# Reshaping a minibinder against NusG

The binder covers a surface of the antitermination protein NusG made mostly of strands and loops, where lysines and arginines lie among hydrophobic side chains. It is a 69-residue minibinder and meets this surface with two helices and a loop.

Target sequence: MSYFAVQVKTGREEIFLKSAKKVLDSKDVTFLWPRKNLRIRRRGKWQDKVASVYPGYIFLETQKIDNDLYWALRKTQGFYRFLRDNQNIEPLSKNDEEILKHFISCGEIIEKSRVAFDENDRIHIISGPLKGLEGLIVKVNRRKGRVKIRLNLYNNTLYADLGIETVASSRDENTYNSSLNSENQK

Starting binder: DPDPFDEEYSEDNQIEILIEFAENFDEMEAFAEENGFDFDFIAGGAGHDQEAIPQFYRLMRAFRRALAQ

A model of the two together, with the target as the first chain:
């Protein structure tokens, strides 16, 4: 089994999946859409929302992209492009595959990672999807409850924000509001 | 002093903006067509393509300004 990515129009990932699954009722293809739960601010209010970990990407687990699969996907509503392009389809590298599998192992919707901040405002991942990915962290946004990680996909750099929730105390709340809550990420 | 729409529709609010884009997809497509934006390029790359992202923010700002009238 190999893993492939297709690009879909941002905002049409779910429509693409539903349509593709109807046409490809086949045991040989599994569709993967890693999603995350995080807090957003809309119209002055905070709310939890679900978003794609890789906006505009749907992943496939299959042995190959044969001609029938290729055209079925290409004709599916929301389809944009195969990777690396429509004439040069390549599976994910082993490294890209390992990161994808990490997110999928966290469930269909990865939850916020539970974190704490120490006396020096350094983030510590207690549990959740960021556990084991600490080396990929490039920015912490304590106010919005997000950590930005650096990913690669087909040798291109991507950035993803993942949700965090502080295992809070009143000290952590004060630190969040008043101080640098991240290492100055490079 | 930055334009409020420029500040609201920036990288700091990317996720919020992507959600708004997704929730208004069909209306956004119609608006883009009427106002000379390359909707397919923008929608295909809004979350990750360094050439599409600035056009995505311009589209979102223009759309929001049109609604404010």
């Amino acid at each position: 089994m190999s893993y492939f990515a297709v690009q879909v129009k941002t905002g049409r990932e779910e429509i693409f999946l539903k349509s593709a699954k109807k046409v490809l009722d086949s045991k040989d293809v599994t569709f993967l859409w890693p999603r995350k739960n995080l807090r957003i601010r809309r119209r002055g209010k905070w709310q939890d929302k679900v978003a794609s970990v890789y906006p505009g990407y749907i992943f496939l687990e299959t042995q190959k992209i044969d001609n029938d699969l290729y055209w079925a996907l290409r004709k599916t509503q929301g389809f944009y492009r195969f990777l690396r392009d429509n004439q040069n389809i390549e599976p994910l590298s082993k490294n890209d595959e390992e990161i994808l599998k990490h997110f999928i192992s966290c469930g269909e919707i990865i939850e916020k990672s539970r974190v704490a901040f120490d006396e020096n405002d350094r983030i510590h991942i207690i549990s959740g999807p960021l556990k084991g990915l600490e080396g990929l962290i490039v920015k912490v946004n304590r106010r919005k409850g997000r950590v930005k990680i650096r990913l690669n996909l087909y040798n291109n750099t991507l950035y993803a924000d993942l949700g965090i929730e502080t295992v809070a105390s009143s000290r952590d709340e004060n630190t969040y509001n008043s101080s640098l809550n991240s290492e100055n990420q490079k | 002093d930055p334009d409020p729409f420029d500040e609201e529709y920036s990288e700091d609010n990317q996720i919020e903006i992507l959600i708004e884009f997704a929730e208004n997809f069909d209306e956004m497509e119609a608006f883009a067509e009427e106002n000379g934006f390359d909707f397919d390029f923008i929608a295909g790359g809004a979350g990750h393509d360094q050439e599409a992202i600035p056009q995505f923010y311009r589209l979102m700002r223009a759309f929001r300004r049109a609604l404010a009238q």

All structures and binding changes here are computed by a model judging predicted interfaces, not measured. Each design is compared with the baseline, the best so far, and replacements are always in the binder.

## E16M and E23Y

Both replacements remove glutamates from the first helix. Glu16 rests against NusG's Ile40 and pairs with its Lys144 and Arg146, while Glu23 pairs with its Arg42 and Lys49. The design ranks far lower, and the model cannot place it reliably. Stripping acids from such a basic patch is the likely cost.

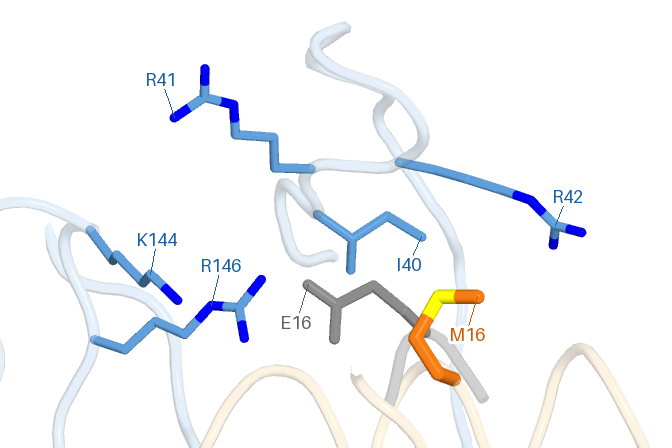
E16M beside NusG's Ile40, Arg42, Lys144 and Arg146, with the old side chain gray, the new one orange and target residues blue. Here and below, any dashes link polar atoms that lie close in one sampled model; the description keeps to bonds found in a majority of the models.

## F41Y and G47E

Phe41, in the second helix, grazes NusG's Tyr80, and the loop residue Gly47 grazes its Thr10 and Pro55. This pair underperforms in silico. Tyr41 stays marginal, and Glu47 settles against Pro55, but the binder's Ala46 loses the target's Thr10. The loop may need glycine's flexibility.

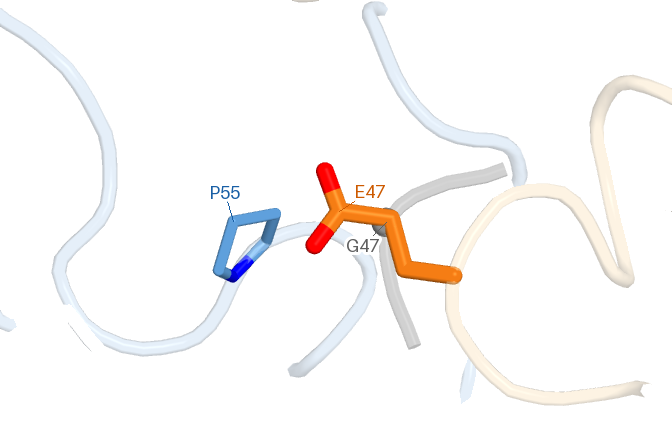
G47E beside NusG's Pro55.

## L18Y and H48W

Leu18, in the first helix, lies against the target's Pro55, and His48, in the loop, against its Tyr57. Predicted affinity is about the same, so the baseline stays. Tyr18 keeps Pro55, and Trp48 adds NusG's Gln7 and Arg81, but the binder's Ala46 again loses its contact, perhaps cancelling the gain.

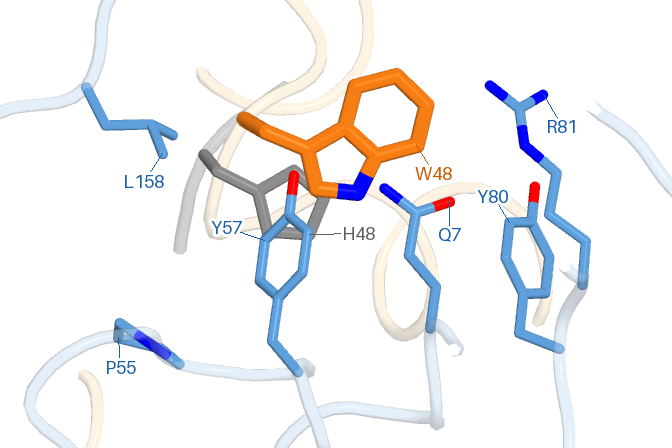
H48W among NusG's Gln7, Tyr57 and Arg81.

## I19E and F25W

Ile19 sits against NusG's Ile40 and Lys49, and Phe25, further along the helix, against its Lys9 and Arg12. By the model, the design is far less likely to bind, and no dependable complex emerges. A charge beside Ile40 could be responsible, as could the larger ring.

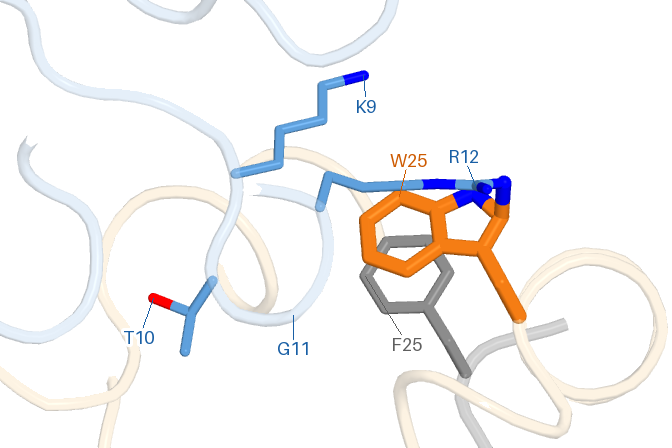
F25W with NusG's Lys9, Thr10, Gly11 and Arg12.

## E11W and F25Y

Glu11, early in the first helix, has no lasting target contact, while Phe25 lies along NusG's Lys9 and Arg12. The design ranks higher and becomes the baseline. Trp11 reaches the target's Val138, Lys148 and Tyr159, with a backbone hydrogen bond to Lys148, which the binder's Gln14 now also bonds. Tyr25 keeps the old contacts and adds NusG's Gly11. The indole plausibly covers unused nonpolar surface, though either replacement may contribute.

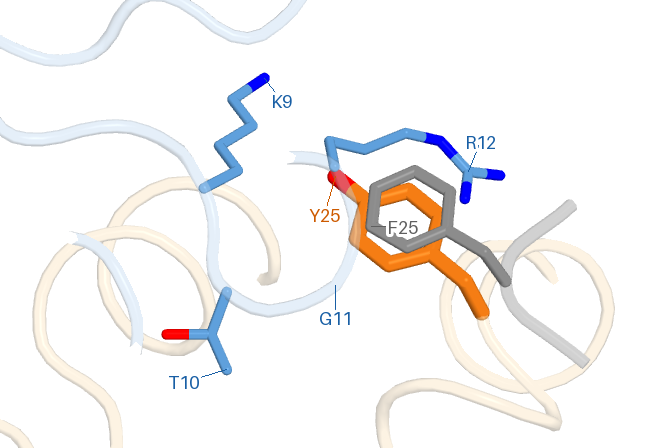
F25Y with NusG's Lys9, Thr10, Gly11 and Arg12.

## E16S and A43Y

Glu16 holds its salt bridges to NusG's Lys144 and Arg146. Ala43, in the second helix, touches the target's Lys9 and hydrogen-bonds through its backbone to Thr10. Predicted affinity is far lower, with no trustworthy binding mode. Serine cannot replace the charge, and tyrosine probably crowds a close backbone approach.

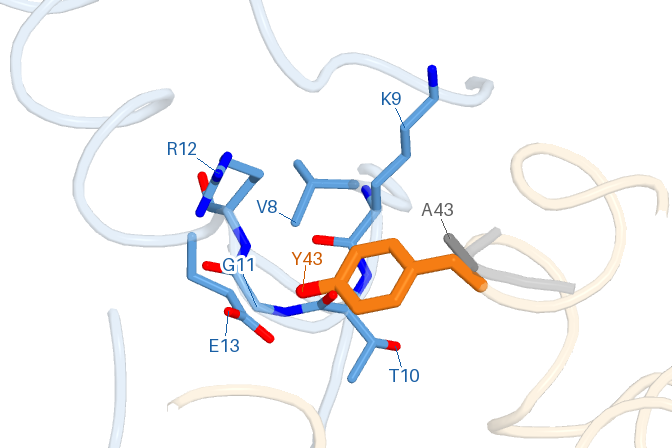
A43Y, with the variant laid onto the earlier design's pose, beside NusG's Lys9, Thr10 and Gly11.

## I19D and E20D

Ile19 contacts the target's Ile40, Lys49 and Ala51, while neighboring Glu20 only brushes its Arg42. The design underperforms badly in silico. Yet both aspartates form salt bridges with Arg42, and Asp19 also pairs with Lys49, while losing Ala51. As with I19E, I suspect that an acid is a poor substitute for hydrophobic cover over Ile40. Aspartate is also a weak helix former.

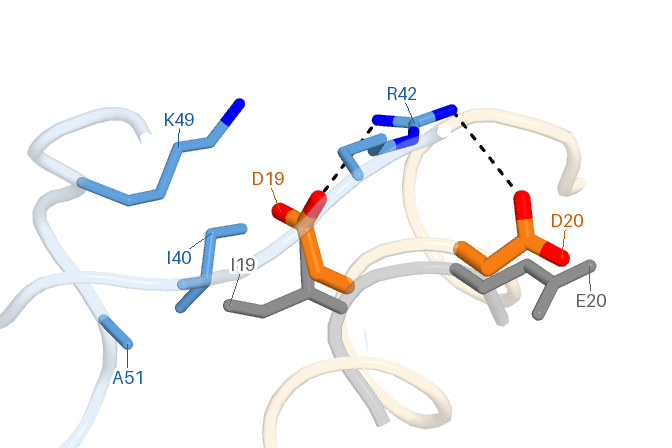
I19D and E20D facing NusG's Ile40, Arg42, Lys49 and Ala51.

## N13R and L18F

Asn13 hydrogen-bonds to NusG's Lys144, and Leu18 now only skims its Thr10 and Pro55. The pair ranks far below the baseline, and its placement is uncertain. Since tyrosine was tolerated at position 18, the likelier cause is an arginine set against the target's lysine.

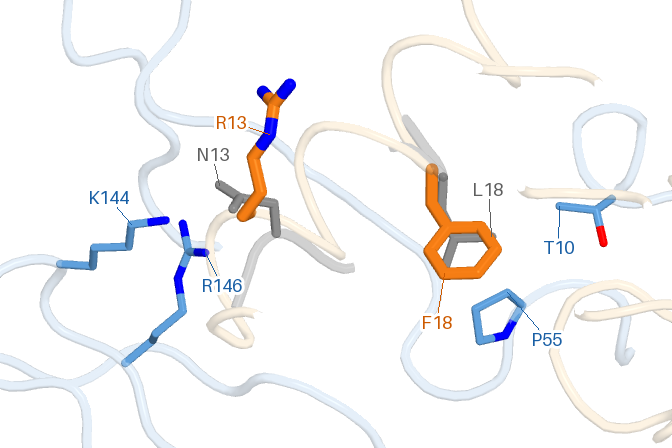
L18F and N13R, with the variant laid onto the earlier design's pose, near NusG's Thr10, Pro55, Lys144 and Arg146.

## Q14L and A43L

Gln14 hydrogen-bonds to the target's Lys148 and the backbone of its Tyr159, and Ala43 sits close against its Lys9 and Thr10. The model finds binding far less likely and settles on no reliable arrangement. Leucine cannot make glutamine's side-chain bonds, and at position 43 it may again be too bulky.

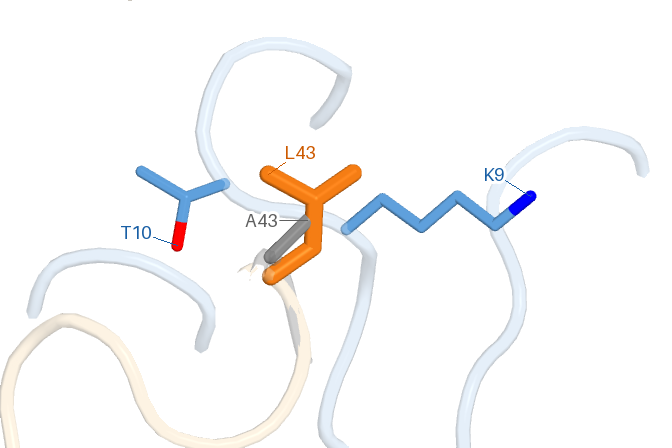
A43L beside NusG's Lys9 and Thr10.

## S10F and I15D

Ser10 makes no consistent contact, while Ile15, in the first helix, lies against NusG's Leu38 and Asp161. This design outperforms the baseline in silico and replaces it. Phe10 remains out of steady contact. Asp15 keeps Leu38 and forms a salt bridge with the target's Lys36, despite the like charge of Asp161 nearby. Elsewhere the binder's Leu18, Ala22 and His48 gain contacts, while Trp11, Gln14 and Ile19 lose some. The salt bridge is the most direct explanation, but an indirect effect of Phe10 cannot be excluded.

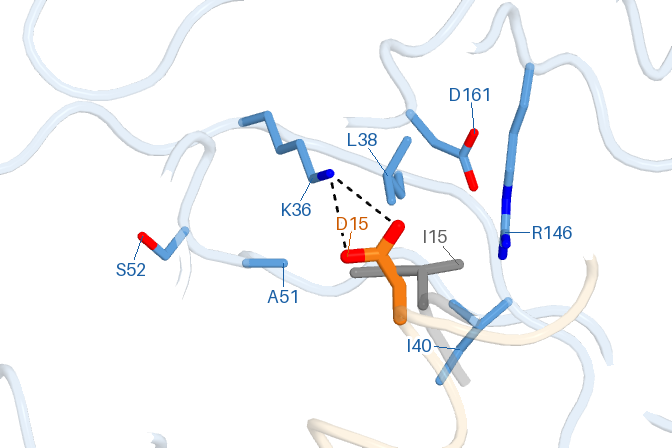
I15D among NusG's Lys36, Leu38 and Asp161.

## L18G and A43P

Leu18 rests on the target's Pro55, and Ala43 keeps its backbone bonds to the target's Thr10. The design ranks far lower. The binder shifts, Gly18 has no stable partner, and Pro43 merely grazes NusG's Gln7. Proline lacks a backbone amide hydrogen, and both new residues tend to destabilize helices, so either could loosen the fit.

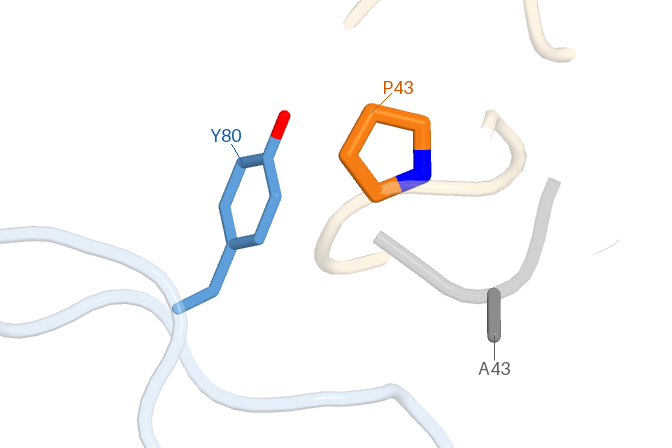
A43P, with the old binder laid onto the new pose, shown with NusG's Tyr80.

## D15N and A22M

Asp15 pairs with NusG's Lys36, and Ala22 touches its Gly11. Predicted affinity drops. Asn15 hydrogen-bonds to the target's Lys36 and Asp161, and Met22 still meets Gly11. The charge pair may be worth more than neutral hydrogen bonds, although methionine could also fit less well.

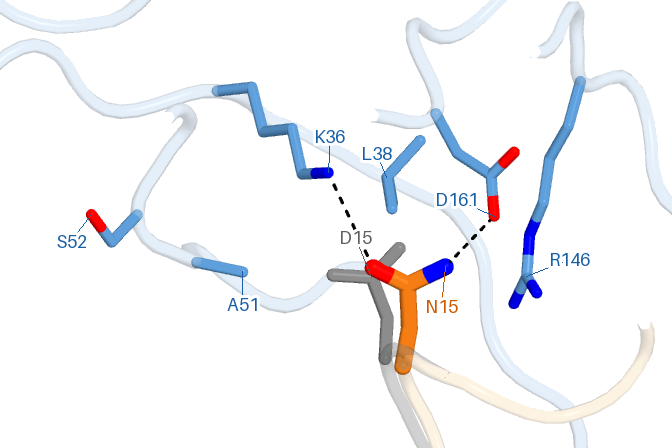
D15N among NusG's Lys36, Leu38 and Asp161.

## F21Q and D40Y

Phe21 makes slight contact with the target's Thr10, and Asp40, in the second helix, forms a salt bridge with its Lys9. In silico, the design falls far behind. Gln21 bonds to the backbone of Thr10, and Tyr40 lies along Lys9 without the charge pairing. That loss may matter, or Phe21 may support the binder's own fold.

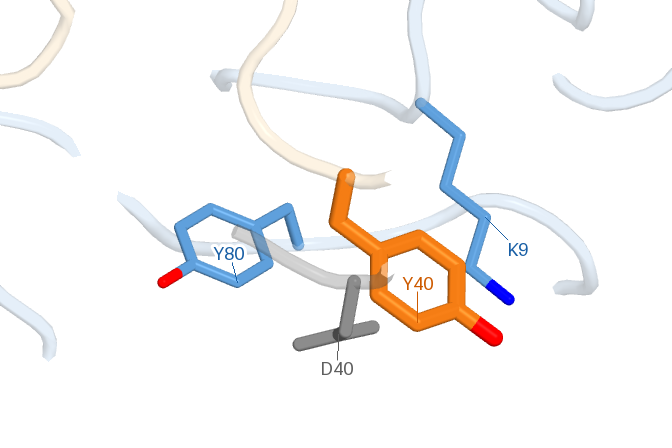
D40Y beside NusG's Lys9 and Tyr80.

## D12E and H48I

Asp12 pairs with NusG's Lys139 and makes a backbone hydrogen bond to its Lys144. His48 touches the target's Gln7, Tyr57 and Leu158. By the model, this design is less likely to bind. Glu12 preserves the aspartate's interactions, whereas Ile48 loses Gln7, and the binder's Ala22 leaves the target's Gly11. A flat ring may suit position 48 better than a branched chain.

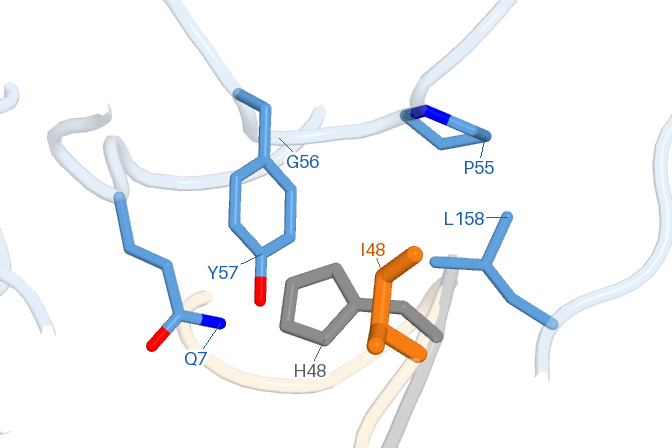
H48I among NusG's Gln7, Tyr57 and Leu158.

## E23Q and D40W

Glu23 forms salt bridges with the target's Arg42 and Lys49, and Asp40 with its Lys9. The ranking is essentially unchanged, and the baseline stands. Gln23 only brushes Arg42, while Trp40 lies against NusG's Lys9 and Tyr80. Either these salt bridges are dispensable or the indole compensates. In hindsight, this casts more suspicion on E16M and F21Q than on their partners.

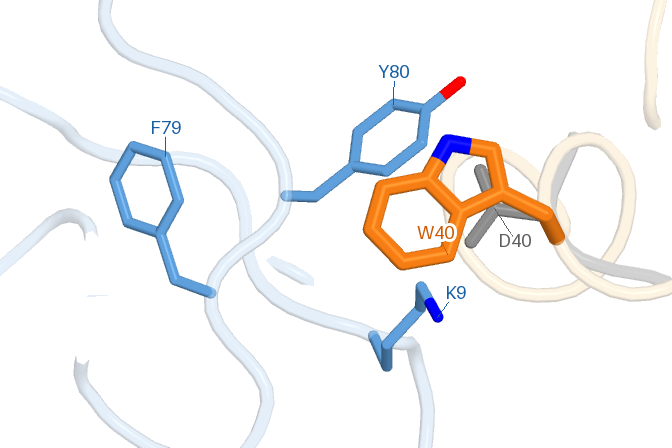
D40W beside NusG's Lys9, Phe79 and Tyr80.

## The final design

The best design carries S10F, E11W, I15D and F25Y. It ranks far above the start, and its predicted interface is confident.

Final binder: DPDPFDEEYFWDNQDEILIEFAENYDEMEAFAEENGFDFDFIAGGAGHDQEAIPQFYRLMRAFRRALAQ

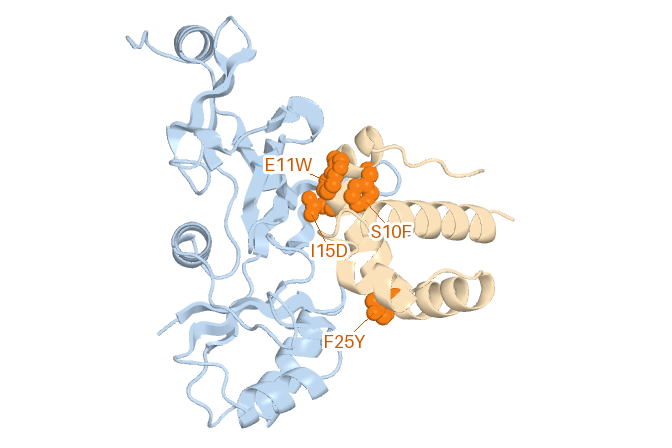
The whole final complex, with NusG pale blue, the binder pale orange and side chains that differ from the start as orange spheres.

## What NusG wants from a binder

Because replacements came in pairs, preferences at single positions remain inferences. The predictions favor a first helix with acids at binder positions 12, 15 and 16, facing NusG's Lys139, Lys36 and the Lys144–Arg146 pair, respectively, and a neutral hydrogen-bonding residue at 13. They favor nonpolar contact alongside these charges: Trp11 on the target's Tyr159, Leu18 on its Pro55 and Ile19 on its Ile40. The binder's Tyr25 and Asp26 meet NusG's Arg12.

In the second helix and loop, the model prefers a small Ala43 with its backbone against the target's Thr10, glycine at 47 and a ring at 48. The binder's acids at 23 and 40 look more negotiable, and Phe21 is safer kept. The changes to avoid are removing the charge at 16, placing an acid at 19 or an arginine at 13, and putting bulk or proline at 43.